Researcher: The target is a Sel1 repeat family protein from an Alphaproteobacteria bacterium.

Target sequence: MARLYLRSSVAAGHPGARGDGLDKRLLQAAEGGDAQAQCNLGILYSNGLDDNEHAVEVERSEAVKWLLAAADQGLLHAQLRLAEMYAEAPDISGSHTIACGWFLLAAKRLRGIHLHRARSGYERIASHLTPGQIDQARRFVRDWAAKPAETRSASTPSQNTKGPAQ

Starting minibinder: MSEKERRRIGRAILAFIIIVLFAIRRATSSKREKERLMRLIYKVADNLEILYSMDPDDEEEEEEFEELFEELLKES

Folding the sequences together gives this model.
């Protein structure tokens, strides 16, 4: 029910949600590396859920791809949303440890409602992680400040792993 | 109707939905369902922020909504 309301409201107010239908200018900006456009595109893909499991899986994969590209560029909202997508996934291959790392990283600079959101998400995930997994997440945050984003950019859409052609 | 007017209507709809979701959440006793509703509230807020990003001249409206959102969180 709530997902249906969200989709209807976005379609009424957001041009990128209509038809088959992402705004070509938004897509071109995201493909060109604009972090805010990548974040917006990722969020729009995350809205496009339907009851077809195949279509839902494709839209989730696209959402993660674009959010990761924006998060690797340091965009806080993308880091937060990406963390939530990892936290909502089954904890396979350390998905929740990864989520914890992105939550901690984003929370260092977030303010207001998004800071509260990041803290709440972290607390929910951390409650069932081991101290070693939490330490791994803290090391991720420390290493982020010390190094360029090249190690993370290997998963961006422009790296030919999950993204469209350059 | 203009694209800017369409976006303004969309922002009003999403803001109203968030207020309703907080009211539903306040009336819900299940901790798990309260958490689910809160995640939904944030997802609606994400889409509202996209609409605000398209009309930067309306910065005061966005700030007023952020203040309202914080009040709703404190009351819940």

Modeller: All structures and effects here come from computation, with none measured by experiment.

Researcher: What does N47Y+D57E do? The binder's Asn47, in helix 2, touches the target's Leu6 and Val10 and hydrogen-bonds to the target's own Asn47. Binder Asp57 is in a loop, without steady target contact.

Modeller: Predicted affinity increases greatly, and this variant becomes the parent. Tyr47 keeps those neighbours and adds target Leu44, while Glu57 stays off the interface. The pose shifts, bringing binder Phe22 and Tyr42 against target Ile113. The ring probably fills a hydrophobic patch better than a small amide, though the mutations aren't tested separately.

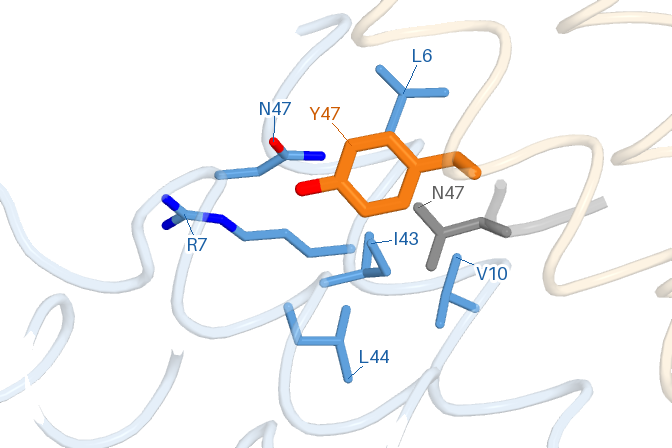
N47Y near target Leu6, Val10, Leu44 and Asn47, with the old side chain gray, the new one orange and target residues blue. Only one of the repeated predictions is pictured each time, with dashes for its possible hydrogen bonds; the description keeps to bonds found in a majority of the models.

Researcher: And M54K? Binder Met54, late in helix 2, lies against target Gly13 and His14.

Modeller: Predicted affinity is about the same, so the parent stays. Lys54 finds no lasting partner, which suggests that the methionine's contacts contribute little.

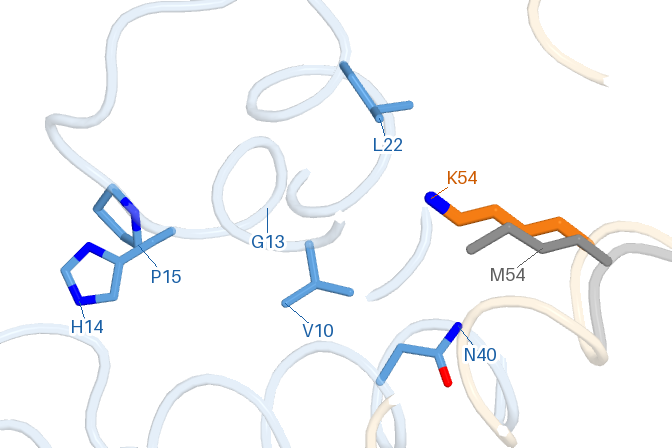
M54K near target Val10, Gly13, His14 and Pro15.

Researcher: What about Y52P? Binder Tyr52, also in helix 2, has no steady contact with the target.

Modeller: The calculation strongly disfavors it. Pro52 makes no contact either, but the pose shifts and binder Arg7 and Ile13 leave target Gly13 and Tyr5. Proline lacks the backbone NH that a helix needs, so it probably distorts the main binding helix.

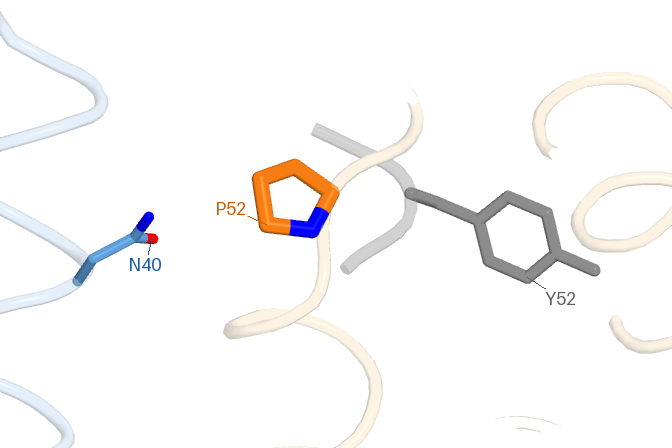
Y52P with target Asn40.

Researcher: How does L51F fare? Binder Leu51, in helix 2, only grazes target Ser9, Val10 and Gly13.

Modeller: The model sees no real difference, and Leu51 stays. Phe51 rests on target Val10, so there seems to be room for a ring but little to gain from one.

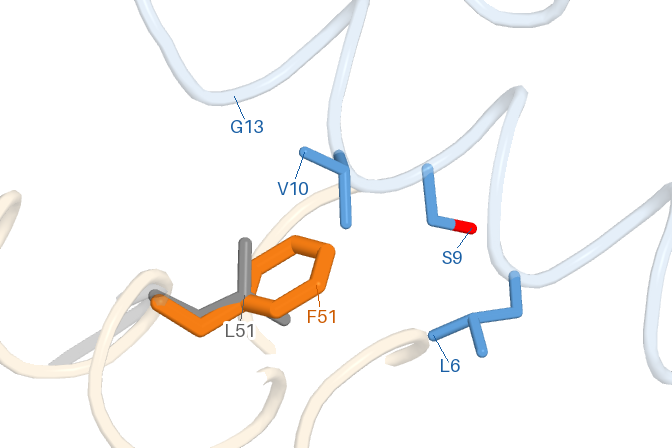
L51F beside target Leu6, Ser9, Val10 and Gly13.

Researcher: Take L14K+E66L. Binder Leu14, in helix 1, sits against target Leu6, and Glu66, in helix 3, brushes target Arg111.

Modeller: That variant is much less likely to bind, by the model. It adopts a different pose, in which neither new residue holds onto the target. Putting a charge beside the hydrophobic Leu6 is a plausible cause, but the change at 66 could also be responsible.

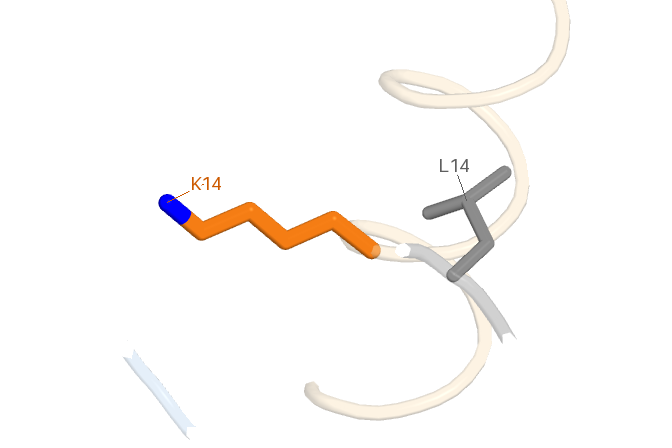
L14K with the parent overlaid on the variant's pose, and no target residue near enough to draw.

Researcher: What happens with E70Q? Binder Glu70, in helix 3, touches Gly112 in a target loop.

Modeller: It is expected to hurt. Gln70 still touches Gly112, although binder Phe22 loses target Ile113. The negative charge may suit this arginine-bearing stretch of the target, but Glu70 has no salt bridge, so the contacts don't settle the reason.

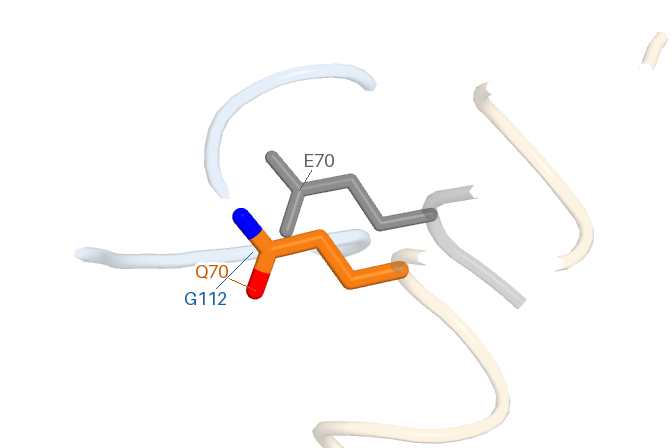
E70Q beside target Gly112.

Researcher: And E35N+F69L? Binder Glu35, in helix 2, has no regular target partner, and Phe69, in helix 3, just reaches target Ile113.

Modeller: Predicted affinity hardly moves, and neither mutation is kept. Asn35 remains off the interface, while Leu69 settles against Ile113. Position 69 apparently doesn't need an aromatic ring.

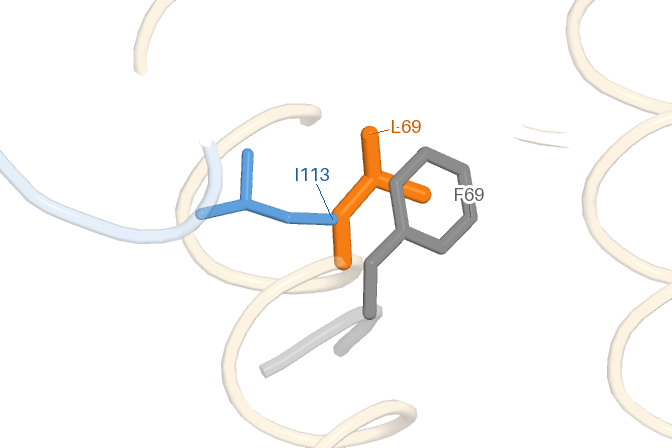
F69L beside target Ile113.

Researcher: Consider I13V+D46N. Binder Ile13, in helix 1, leans on target Tyr5. Binder Asp46, in helix 2, touches target Ile43, touches and hydrogen-bonds to His77, and forms a salt bridge with Arg117.

Modeller: This pair is disfavored by the calculation. The shorter Val13 no longer reaches Tyr5. Asn46 hydrogen-bonds to target Asn47, His77 and Arg117, but a neutral amide cannot make the salt bridge. Either the missing charge or the missing packing could explain the result.

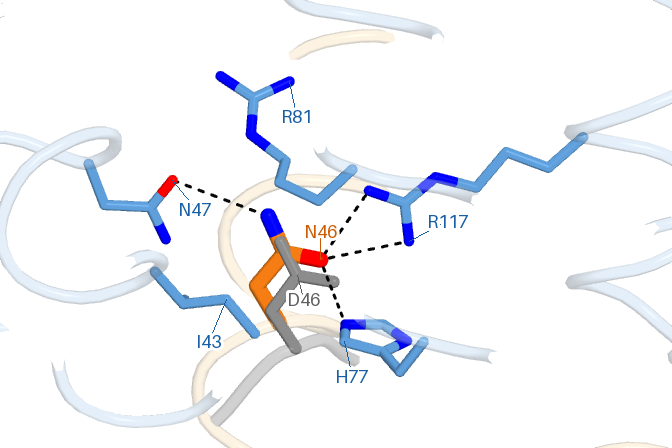
D46N among target Ile43, Asn47, His77, Arg81 and Arg117.

Researcher: What of D46E+S53H? That changes the same aspartate, along with binder Ser53, which meets target Gln36 from helix 2.

Modeller: Predicted affinity decreases sharply. Glu46 forms salt bridges with target Arg81 and Arg117, but loses His77 and comes close to the like-charged Glu84. The pose shifts, with His53 still against Gln36. Both variants at 46 are consistent with a site that needs aspartate's short reach as well as its charge, though each carries a second mutation.

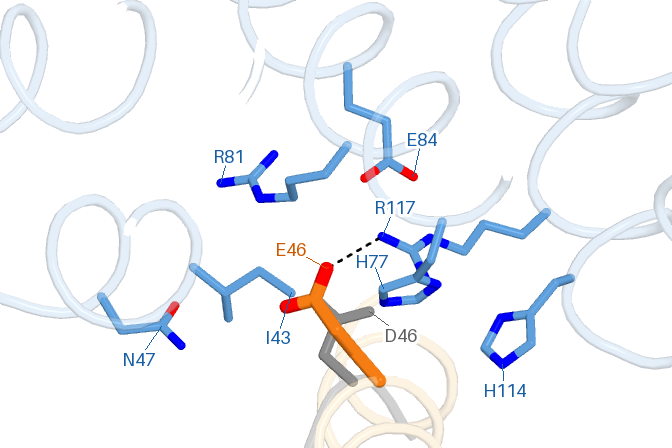
D46E among target His77, Arg81, Glu84 and Arg117.

Researcher: How about E3Y+Y42K? Binder Glu3, in helix 1, skims target Ala12, and Tyr42, in helix 2, lies against target Ile113 and Arg117.

Modeller: It is expected to hurt a great deal. The binder takes another pose, where Tyr3 has no stable contact and Lys42 only grazes target Asn47. Lysine gives up the ring's flat surface and may be repelled by Arg117, although E3Y could share the blame.

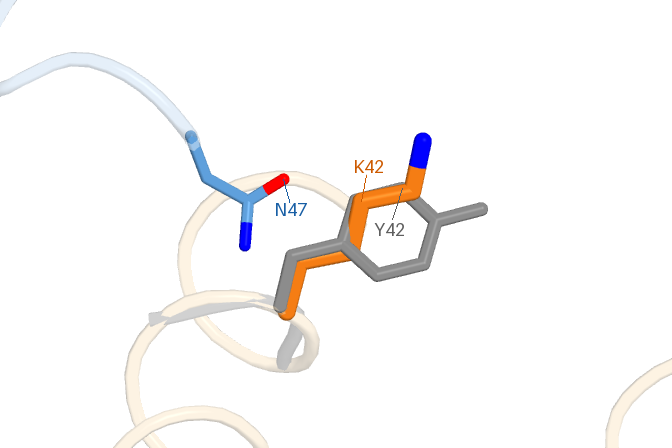
Y42K with target Asn47, the parent overlaid on the variant's pose.

Researcher: What does Y42F do to that same tyrosine?

Modeller: The calculation is essentially indifferent, so Tyr42 remains. Phe42 keeps both target Ile113 and Arg117, implying that the hydroxyl is dispensable.

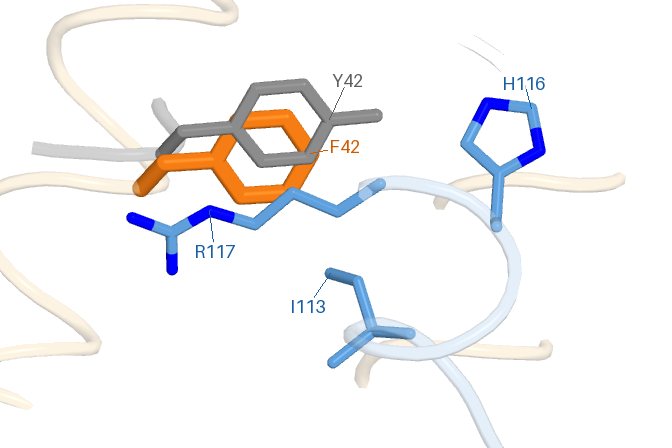
Y42F beside target Ile113, His116 and Arg117.

Researcher: And E35D+Y42Q, which changes the non-contacting binder Glu35 along with Tyr42?

Modeller: By the model, this variant is less likely to bind. Gln42 retains target Arg117 but loses Ile113, the pose shifts, and Asp35 stays clear of the target. E35D isn't ruled out, but the variants at 42 together suggest that an aromatic ring is what spans Ile113 and Arg117.

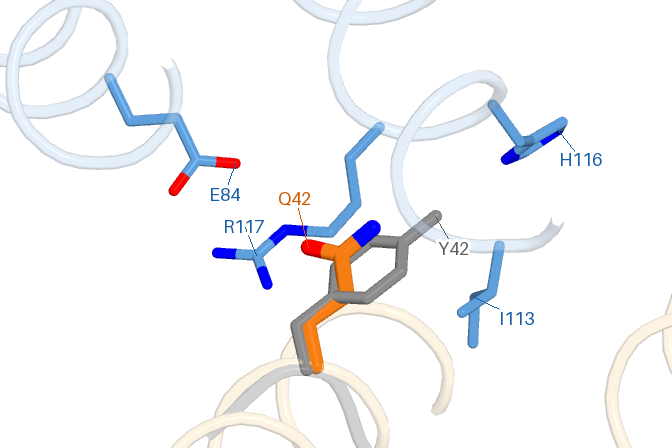
Y42Q near target Glu84, Ile113, His116 and Arg117.

Researcher: What happens with E49M? Binder Glu49, in helix 2, rests against target His77 and hydrogen-bonds to His114.

Modeller: Predicted affinity increases, making this the new parent. Met49 keeps the His77 contact without the hydrogen bond, and binder Asp46 gains a salt bridge to target Arg81 while losing some packing against His77. A flexible nonpolar chain probably sits by the histidine rings more easily than a carboxylate, which is costly to remove from water. The hydrogen bond also vanishes with M54K, L51F and Y42F, at no apparent cost.

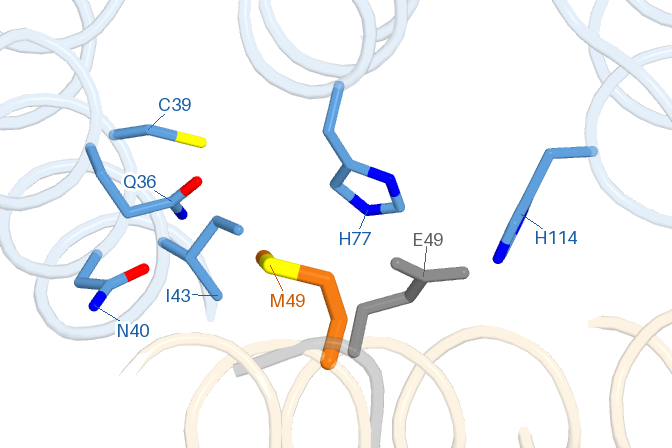
E49M near target Asn40, Ile43, His77 and His114.

Researcher: What about G10A? Binder Gly10, in helix 1, makes no consistent target contact.

Modeller: Predicted affinity is largely unchanged, and the parent keeps its glycine. Ala10 touches target Tyr5, and alanine generally suits a helix better, but neither advantage seems to count for much here.

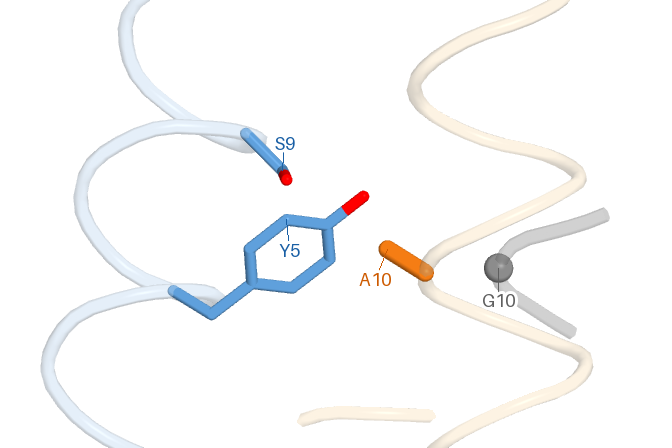
G10A beside target Tyr5 and Ser9.

Researcher: How does I50Y fare? Binder Ile50, in helix 2, nestles against target Asn40, Ile43 and Leu44.

Modeller: It is heavily disfavored by the calculation. Tyr50 still meets Asn40 and Leu44 but loses Ile43. The site seems shaped for a compact, branched side chain, which a long ring with a polar tip imitates poorly.

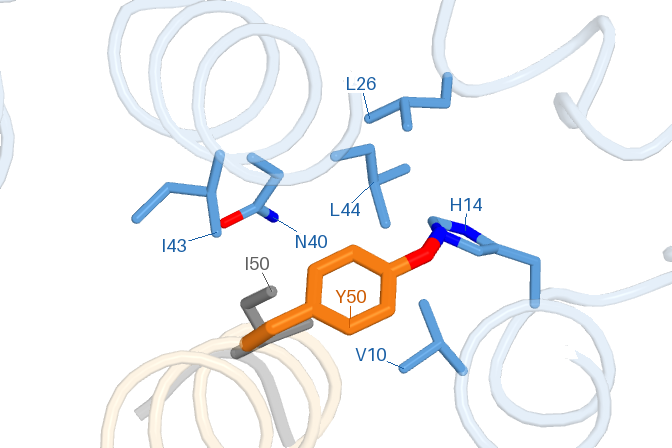
I50Y among target Val10, Asn40, Ile43 and Leu44.

Researcher: And L40R+I50L? That changes the same isoleucine, plus binder Leu40, a helix 2 residue with no steady target contact.

Modeller: The model makes this variant far less likely to bind. Leu50 has the same target neighbours as isoleucine and Arg40 has none, so the contacts don't explain the drop. The site may need isoleucine's exact shape, or arginine may disturb the binder's own packing.

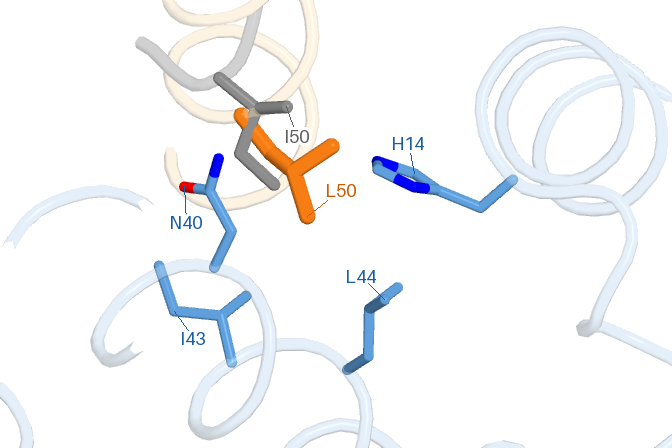
I50L among target His14, Asn40, Ile43 and Leu44.

Researcher: What does A45L do? Binder Ala45, in helix 2, is only lightly in touch with target His114.

Modeller: It is expected to help, and it joins the parent. Leu45 reaches both target Ile113 and His114, and binder Met49 now meets His114 too, though a few contacts elsewhere drop away. The larger hydrophobic side chain likely fills space that alanine leaves empty.

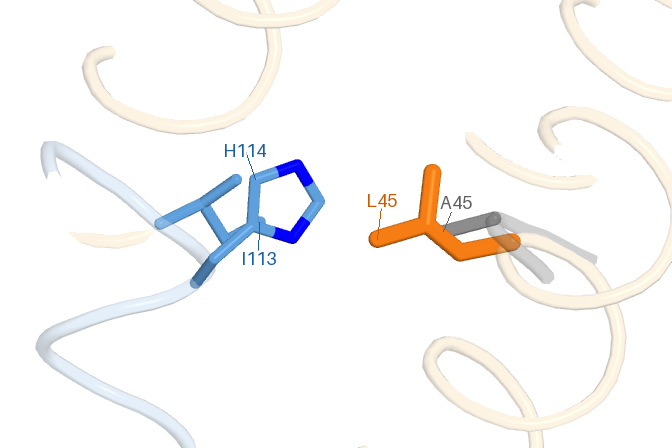
A45L beside target Ile113 and His114.

Researcher: What about E70I+L73I? In binder helix 3, Glu70 touches target Gly112 and Leu73 lies against target His116.

Modeller: Predicted affinity decreases steeply. Ile70 moves to target Ile113 and Ile73 keeps His116. However, binder Tyr42 loses Ile113, and binder Leu45 and Glu66 lose their contact and hydrogen bond, respectively, with His114. Removing the charge at 70 may matter, as with E70Q, or the two beta-branched residues may seat helix 3 differently. Their effects can't be separated.

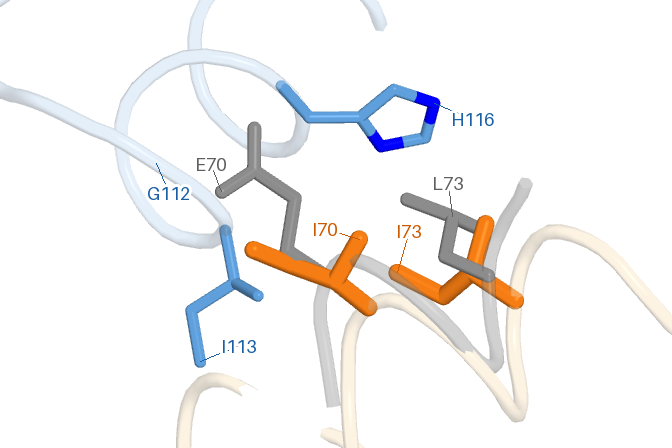
E70I+L73I near target Gly112, Ile113 and His116.

Researcher: Which design is best overall?

Modeller: The one carrying A45L+N47Y+E49M+D57E. Its predicted affinity is far above the starting design's, and its interface is modelled with confidence.

Final sequence: MSEKERRRIGRAILAFIIIVLFAIRRATSSKREKERLMRLIYKVLDYLMILYSMDPEDEEEEEEFEELFEELLKES

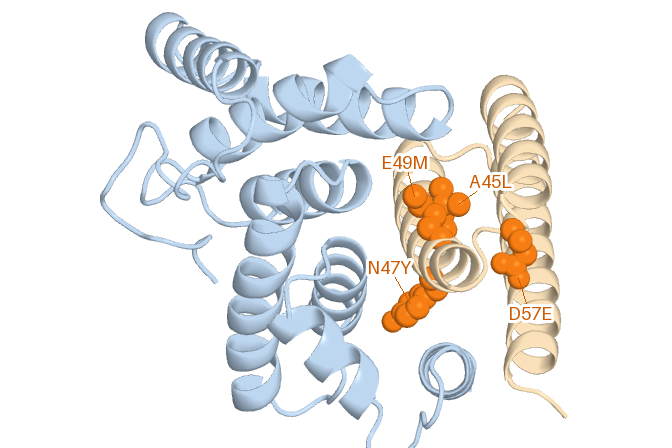
The final complex, with the target pale blue, the binder pale orange and the side chains that differ from the start as orange spheres.

Researcher: So what does this target want from a binder?

Modeller: The predictions favor an unbroken helix 2 that presents mostly nonpolar side chains around a well-placed acid. At binder position 47 they favor tyrosine, against target Leu6, Leu44 and Asn47, and at 50 isoleucine, against Val10, Asn40 and Ile43. Binder Asp46 supplies the acid, hydrogen-bonding to target His77 and pairing with Arg81 and Arg117. Around target Ile113, His114 and Arg117, the binder does best with an aromatic ring at 42, leucine at 45 and methionine at 49, which also meets His77.

The flanking helices appear to add support, with binder Ile13 and Leu14 on target Tyr5 and Leu6, and binder Glu70 and Leu73 by target Gly112 and His116. Binder positions 10, 51, 54 and 69 tolerate the substitutions tried, without predicted gain.

The calculations argue against proline within helix 2, tyrosine at 50 and removing the charge at 70. Less certainly, because the evidence comes from paired mutations, they also discourage changing Asp46's length or charge, replacing the ring at 42 with a polar chain, and putting lysine at 14.